# Nanobody design against a bacterial DUF695 domain-containing protein

Target: ILKSSEISRLDKITRSHTDADEFVSLEGETNEGLPLLATLNRTLLTWDQKASHPWMMLIEISYDGQYSNGMPASTDYELLNLIEDALLQELKDVDGYLNIGRETGNHLRTIYFACKKFRKPSKVIDQVIEKYKGNFEIEVSLFKDKFWRALSKFTG

Starting nanobody, numbered sequentially like the target: QVQLQESGGGLVQPGGSLRLSCAASGSITDFRSMGWYRQDPGKGRELVALIYRSGSPRYAGSVKGRFTISRDNAKNTVYLEMSSLKPEDTAVYYCNAEARGEYGEPLSFWGQGTQVTVSS

Folding the sequences together gives this model.
């Protein structure tokens, strides 16, 4: 079992354990003091084969956090989890799609995937956007990042 | 670099209207979102309105139905149409634009602010 990662911005680290993967919870703040919560696969953050999955995908889901200090209300939280479940059902690690984790706070949930190929992730995202367009504004960033630099803020 | 230039503020009577504009120039022109925040003296900035690349708007509850946000992507400009203005709308209004860097890092840009004063 791998040890949880240590990140200097955290007030506390809570670790959850699943089969082969080691998920960690990270807590932080924006410069304005709004809370940030992340759940990340520690095994993947320290993985030595990152270049095999050179396509980084950020799925950014904007919710209204104005009454919850930038965090989702409970009903939005449920819908955000359903979106993540739908993505995981279609984008499996054995098919070349690694769910690294998610970050939530400041009116935004970001879900991170590292992918071998980019075509299927784009199609799956279009389907999710269509299904949930009445609930959230969803934007996707998809770019080549063979060293996973987009995740460096979680490993420093 | 990115520069945001606001215009259109001023003094208006209660019930009046103003149109704020914010033009973006510089090395980044494809913003995830553009919008407006406002700030009372001694307080933090609060969201007034935001418009995403898709054209979908988001409004603070206090301005919903009175303010309309729009964007012209060809001009890299965001507009805020303010109607039925109240003394409570008096504030410095700041333009904001959000983008992603090469590796997904958030990039946030702010204008210098324009004063809106609603007073008899």

All structures and binding effects here are model predictions, so experiments might show something different.

## The CDR loops and the target's acidic residues

Would Y103Q, in the binder's CDR3, compromise its hold on the target? Yes, the predicted hold is far weaker, so the starting sequence remains the parent, the best design so far. Y103 rests against target D145 and R149, whereas the glutamine design has no reliable pose. A flexible amide may be a poor substitute for that broad ring.

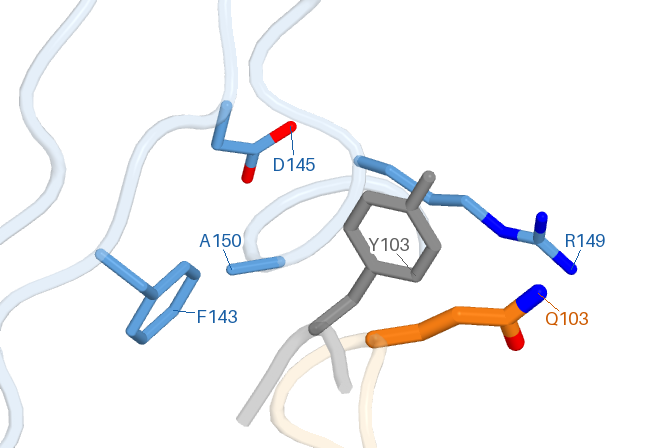
Y103Q is overlaid on the parent's pose near target F143, D145, R149 and A150, with the old side chain gray, the new one orange and target residues blue. Throughout, dashed lines are the polar contacts of just the one model drawn; the description keeps to bonds found in a majority of the models.

Does Y52W, in CDR2, gain or lose affinity relative to the parent? It is predicted to lose a great deal. Y52 lies against target S62 and E137, and with tryptophan the binder finds no convincing placement. The larger ring may not fit there.

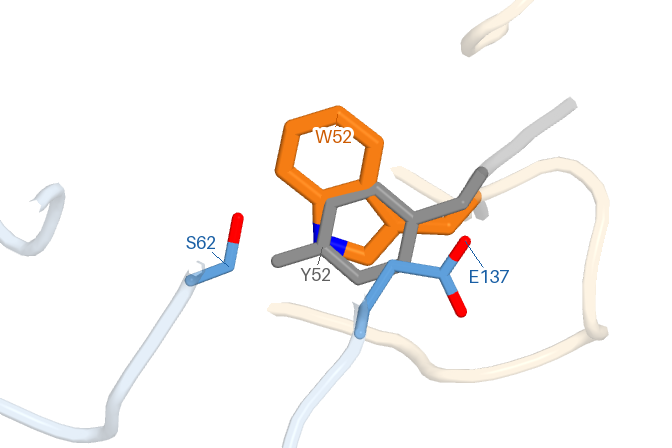
Y52W is shown with target S62 and E137.

Does P57A, also in CDR2, retain, exceed or fall short of the parent's binding? It falls far short in the prediction, leaving the pose uncertain. P57 has no steady target contact, so contacts do not explain this. Proline's rigidity may help shape the loop.

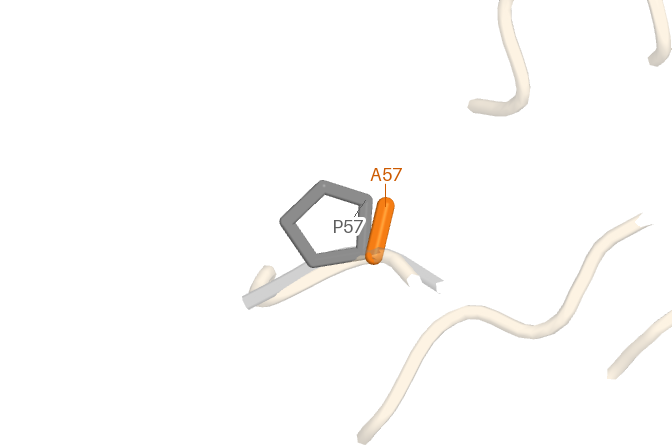
P57A is shown with no target residue close enough to draw.

With R32I in CDR1, would the complex be more or less stable? It is modelled as much less stable, without a dependable pose. R32 forms a salt bridge with target E60 and a hydrogen bond to S62. An isoleucine side chain can make neither, which plausibly accounts for the loss.

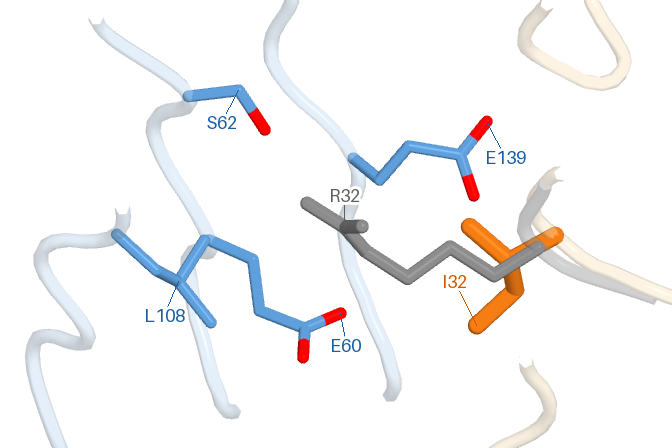
R32I is overlaid on the parent's pose near target E60, S62, L108 and E139.

What would you expect from Y52L? Expect far weaker binding, with no clear placement. Leucine is hydrophobic but lacks the flat ring and hydroxyl of the tyrosine that meets target S62 and E137. With tryptophan also faring badly, the requirement seems more specific than hydrophobic bulk.

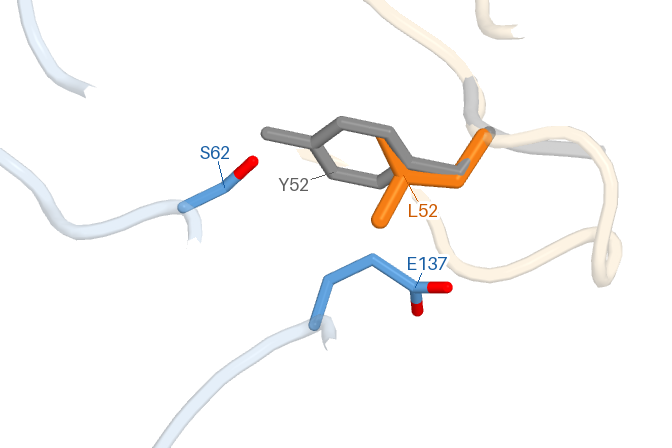
Y52L is overlaid on the parent's pose beside target S62 and E137.

## CDR3, CDR2 and the target's strands

Is G104N, in CDR3, affinity-enhancing, affinity-reducing or neutral? It is predicted to enhance affinity, and this design becomes the parent. G104 only grazes target L58 and F143, while asparagine settles against both and hydrogen-bonds to E60. The backbone of binder Y59 also gains a hydrogen bond to target Q66. A small polar side chain seems to fill space that glycine leaves empty.

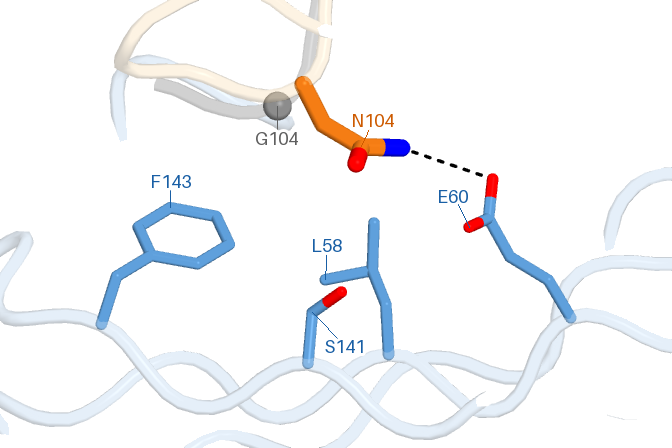
G104N is shown with target L58, E60, S141 and F143.

Would R100Y, in CDR3, loosen the binder's grip? Yes, the model predicts a far looser grip and cannot place the binder reliably. R100 makes a salt bridge with target E60, which a neutral tyrosine cannot reproduce.

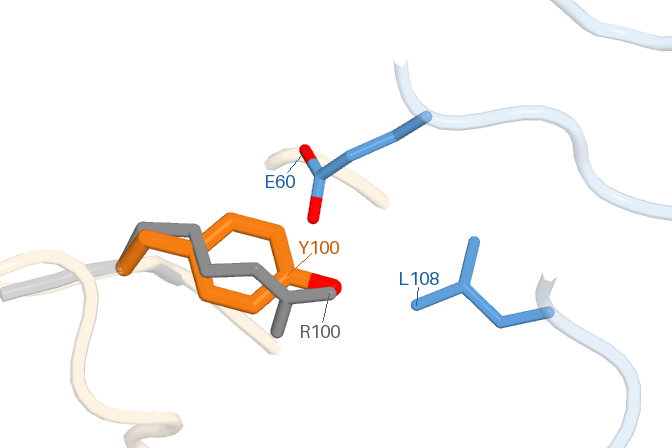
R100Y is overlaid on the parent's pose near target E60 and L108.

Does the more conservative Y52F gain or lose affinity? Predicted affinity drops steeply, and the pose becomes uncertain. Phenylalanine keeps the ring that sits against target S62 and E137 and removes only the hydroxyl. That group therefore appears important, although no hydrogen bond from it is evident.

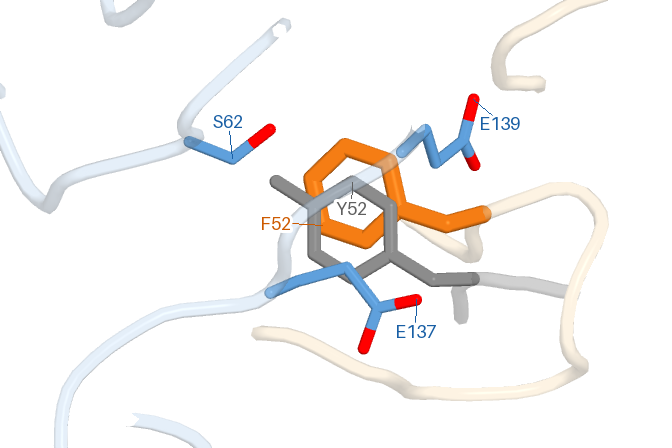
Y52F is shown with target S62, E137 and E139.

Does R100S match, exceed or fall short of the parent? Its computed binding falls far short, with no trustworthy pose. Serine is too short and lacks the charge to bridge to target E60. Since large and small replacements both suffer, arginine's charge and reach probably matter.

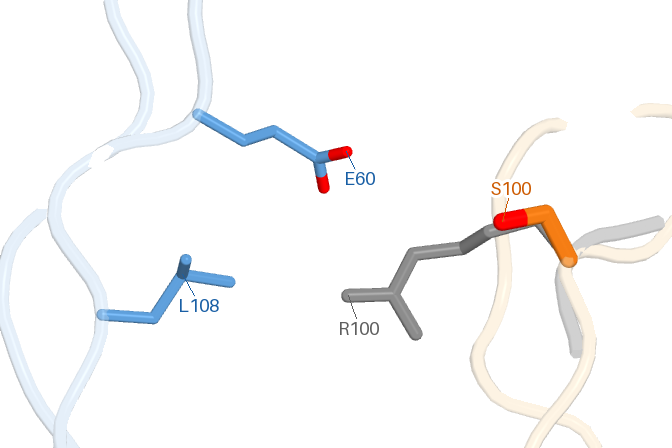
R100S is overlaid on the parent's pose near target E60 and L108.

Would Y103M make the complex more or less stable? It is predicted to be more stable, and the swap joins G104N in the new parent. Y103 leans on target F143, D145 and R149, but in a shifted pose methionine merely brushes S152 and K153.

Binder R32 gives up its salt bridges to target E60 and E139 and moves against L108. Binder R53 gains packing with target E139, and binder R58 trades a hydrogen bond to the backbone of target Y63 for a salt bridge with D64. The benefit may come from this reseating, since methionine itself touches so little. Why glutamine fared so differently in the earlier parent is unclear.

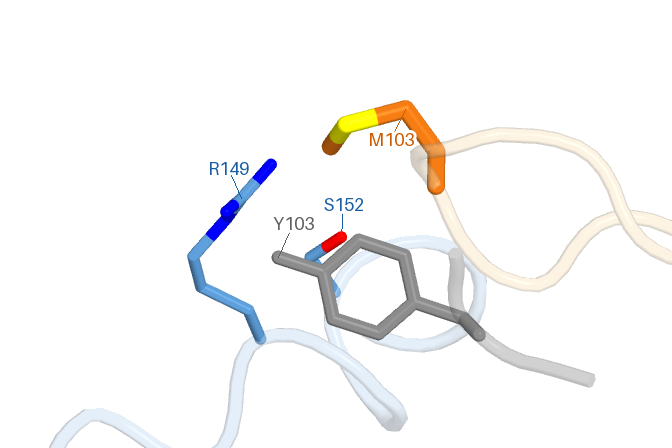
Y103M is shown near target R149 and S152, with the old binder overlaid on the new pose.

## CDR3 and the target's loops, strands and helix

What would you expect from E102K? Expect much weaker binding and no settled pose. Binder E102 has no consistent target contact, so there is no lost interaction to blame. Reversing its charge might disturb CDR3, which already carries a positive charge at R100.

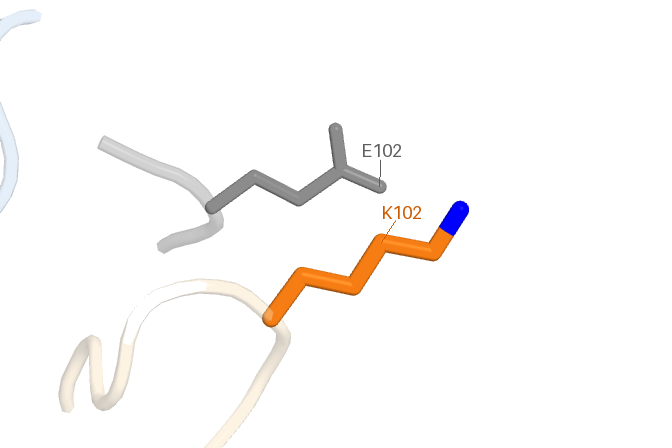
E102K is shown with no target residue near enough to draw.

Is S108E affinity-enhancing, affinity-reducing or neutral? It is computed to be strongly reducing, with no credible placement. Binder S108 hydrogen-bonds to target N31 through its backbone, which glutamate could also do in principle. The longer, negative side chain may instead crowd this spot or repel target E32.

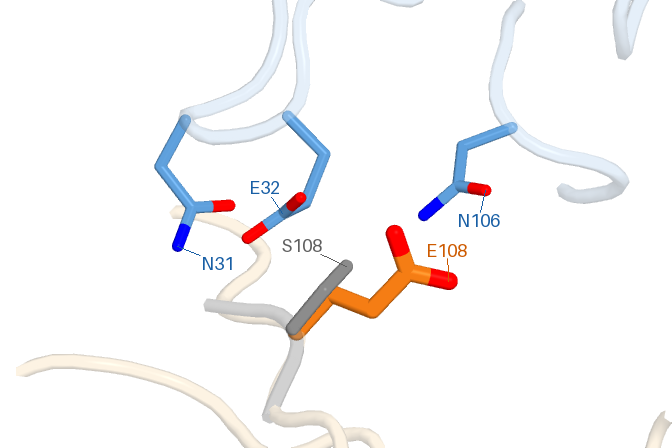
S108E is overlaid on the parent's pose near target N31, E32 and N106.

Would P106R compromise the binder's hold? No, the predicted hold is far tighter, and this design becomes the parent. P106 makes only glancing contact with target N31, L36 and K153. Arginine lies along target L36, E103 and L108, forms a salt bridge with E103, and hydrogen-bonds to T110 and the backbones of E103, G105 and L108.

The pose shifts too, and binder R100 gains packing with target L58 while losing a hydrogen bond to T110 and moving away from K153. R106 now sits near that positive lysine itself, but its long stem and hydrogen-bonding tip apparently outweigh any repulsion.

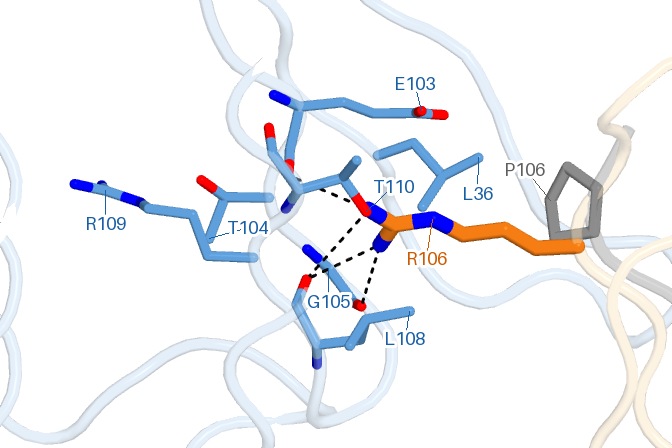
P106R is shown with target L36, E103, G105, L108 and T110.

Does R100N gain or lose affinity against this parent? It is predicted to lose heavily, and the binder's position is in doubt. R100 now rests on target L58, bridges to E60 and hydrogen-bonds to S141. Asparagine can donate hydrogen bonds but, like tyrosine and serine, offers no positive charge.

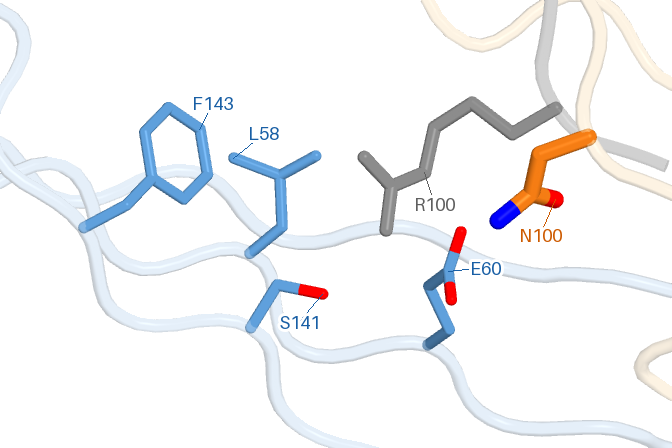
R100N is shown with target L58, E60, S141 and F143.

Does the reversion N104G retain, exceed or fall short of the parent's binding? It is modelled to fall far short. In the current pose, N104 nestles against target A150 and hydrogen-bonds to Y112 and the A150 backbone, while its own backbone bonds to K153. Glycine only skims L58 and F143.

The binder shifts, so that its R32 regains a salt bridge with target E139 and its R100 gains contacts with E60 and T110. However, binder R32, L47 and R53 lose contacts with target L108, Q66 and E139, respectively. N104 thus seems to help anchor the whole pose.

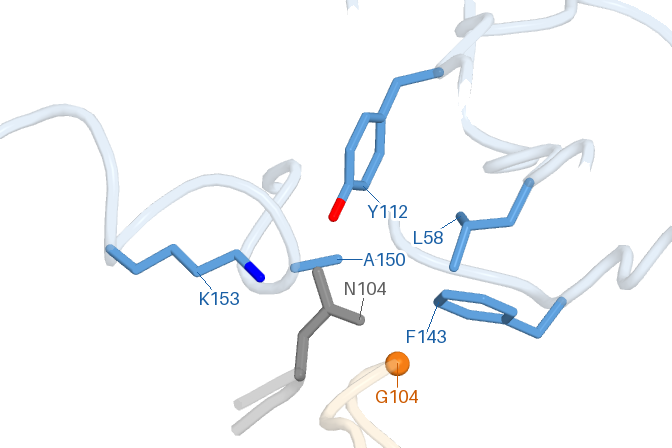
N104G is shown with target L58, Y112, F143, A150 and K153.

## The CDR loops beside target E137 and E103

Would S56Y, in CDR2, make the complex more or less stable? It is predicted to be less stable. Serine and tyrosine alike make only light contact with target E137, and binder R53 loses its packing against E139. The ring seems to disturb a neighbour while adding nothing.

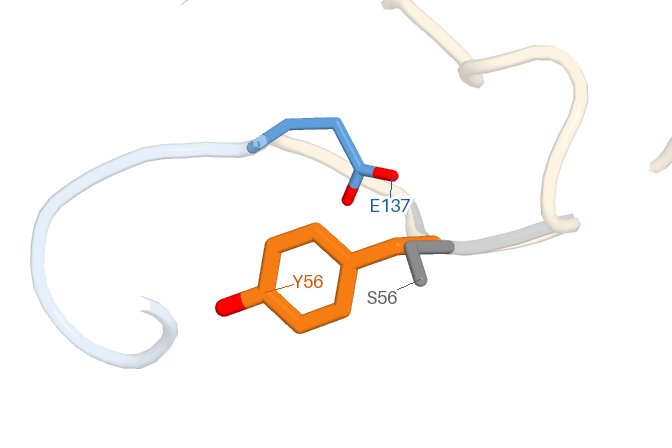
S56Y is shown beside target E137.

What would you expect from R106H? Expect roughly unchanged binding, so the parent keeps its arginine. Histidine loses the salt bridge and arginine's hydrogen bonds to T110 and the target backbone. It still contacts target L36 and L108, adds T30, and hydrogen-bonds to E103 and N106. Binder W110 gains a hydrogen bond to target E32, and binder R100 regains one to T110, though it again approaches K153. These changes appear to balance, suggesting that the salt bridge is dispensable.

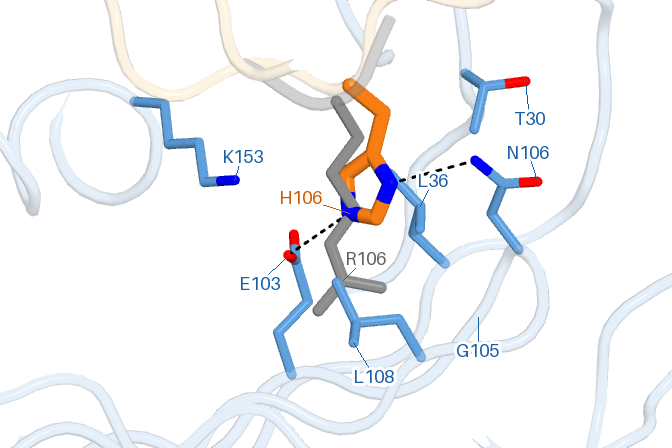
R106H is shown with target T30, L36, E103, N106, L108 and K153.

## The interface as a whole

The best design carries Y103M+G104N+P106R. It is predicted to bind far better than the start, with a confidently modelled interface.

Final sequence: QVQLQESGGGLVQPGGSLRLSCAASGSITDFRSMGWYRQDPGKGRELVALIYRSGSPRYAGSVKGRFTISRDNAKNTVYLEMSSLKPEDTAVYYCNAEARGEMNERLSFWGQGTQVTVSS

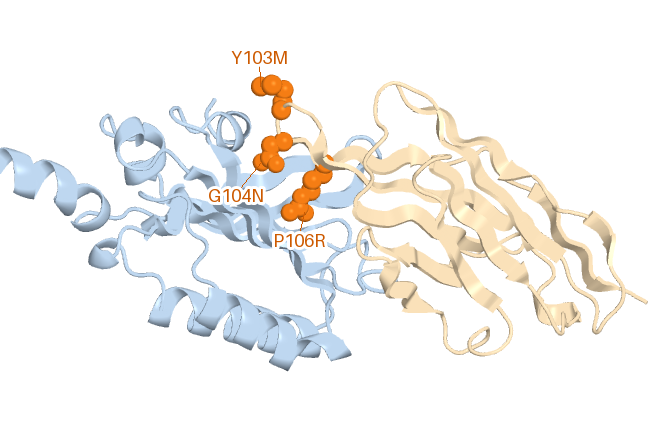
The final complex is shown with the target pale blue, the binder pale orange and the side chains that differ from the start as orange spheres.

The predictions favor a binder that meets the target's acidic strands with positive charges and hydrogen-bond donors. That means arginine at binder position 100 for target E60, and tyrosine at 52 against S62 and E137. Binder R32 is worth keeping beside target S62 and L108. Binder R53 and S54 engage target E139 and E137, though neither is tested by a swap.

In CDR3, the predictions favor asparagine at 104, reaching target Y112 and A150, and methionine at 103, perhaps for the pose it allows. Position 106 suits arginine or histidine, either of which can lie against target L36 and L108 while bonding to E103.

They argue against neutral replacements for R100, even close relatives of Y52, isoleucine at 32, tyrosine at 56, glutamine at 103, glycine at 104 and glutamate at 108. They also favor leaving binder P57 and E102 alone, although neither steadily touches the target.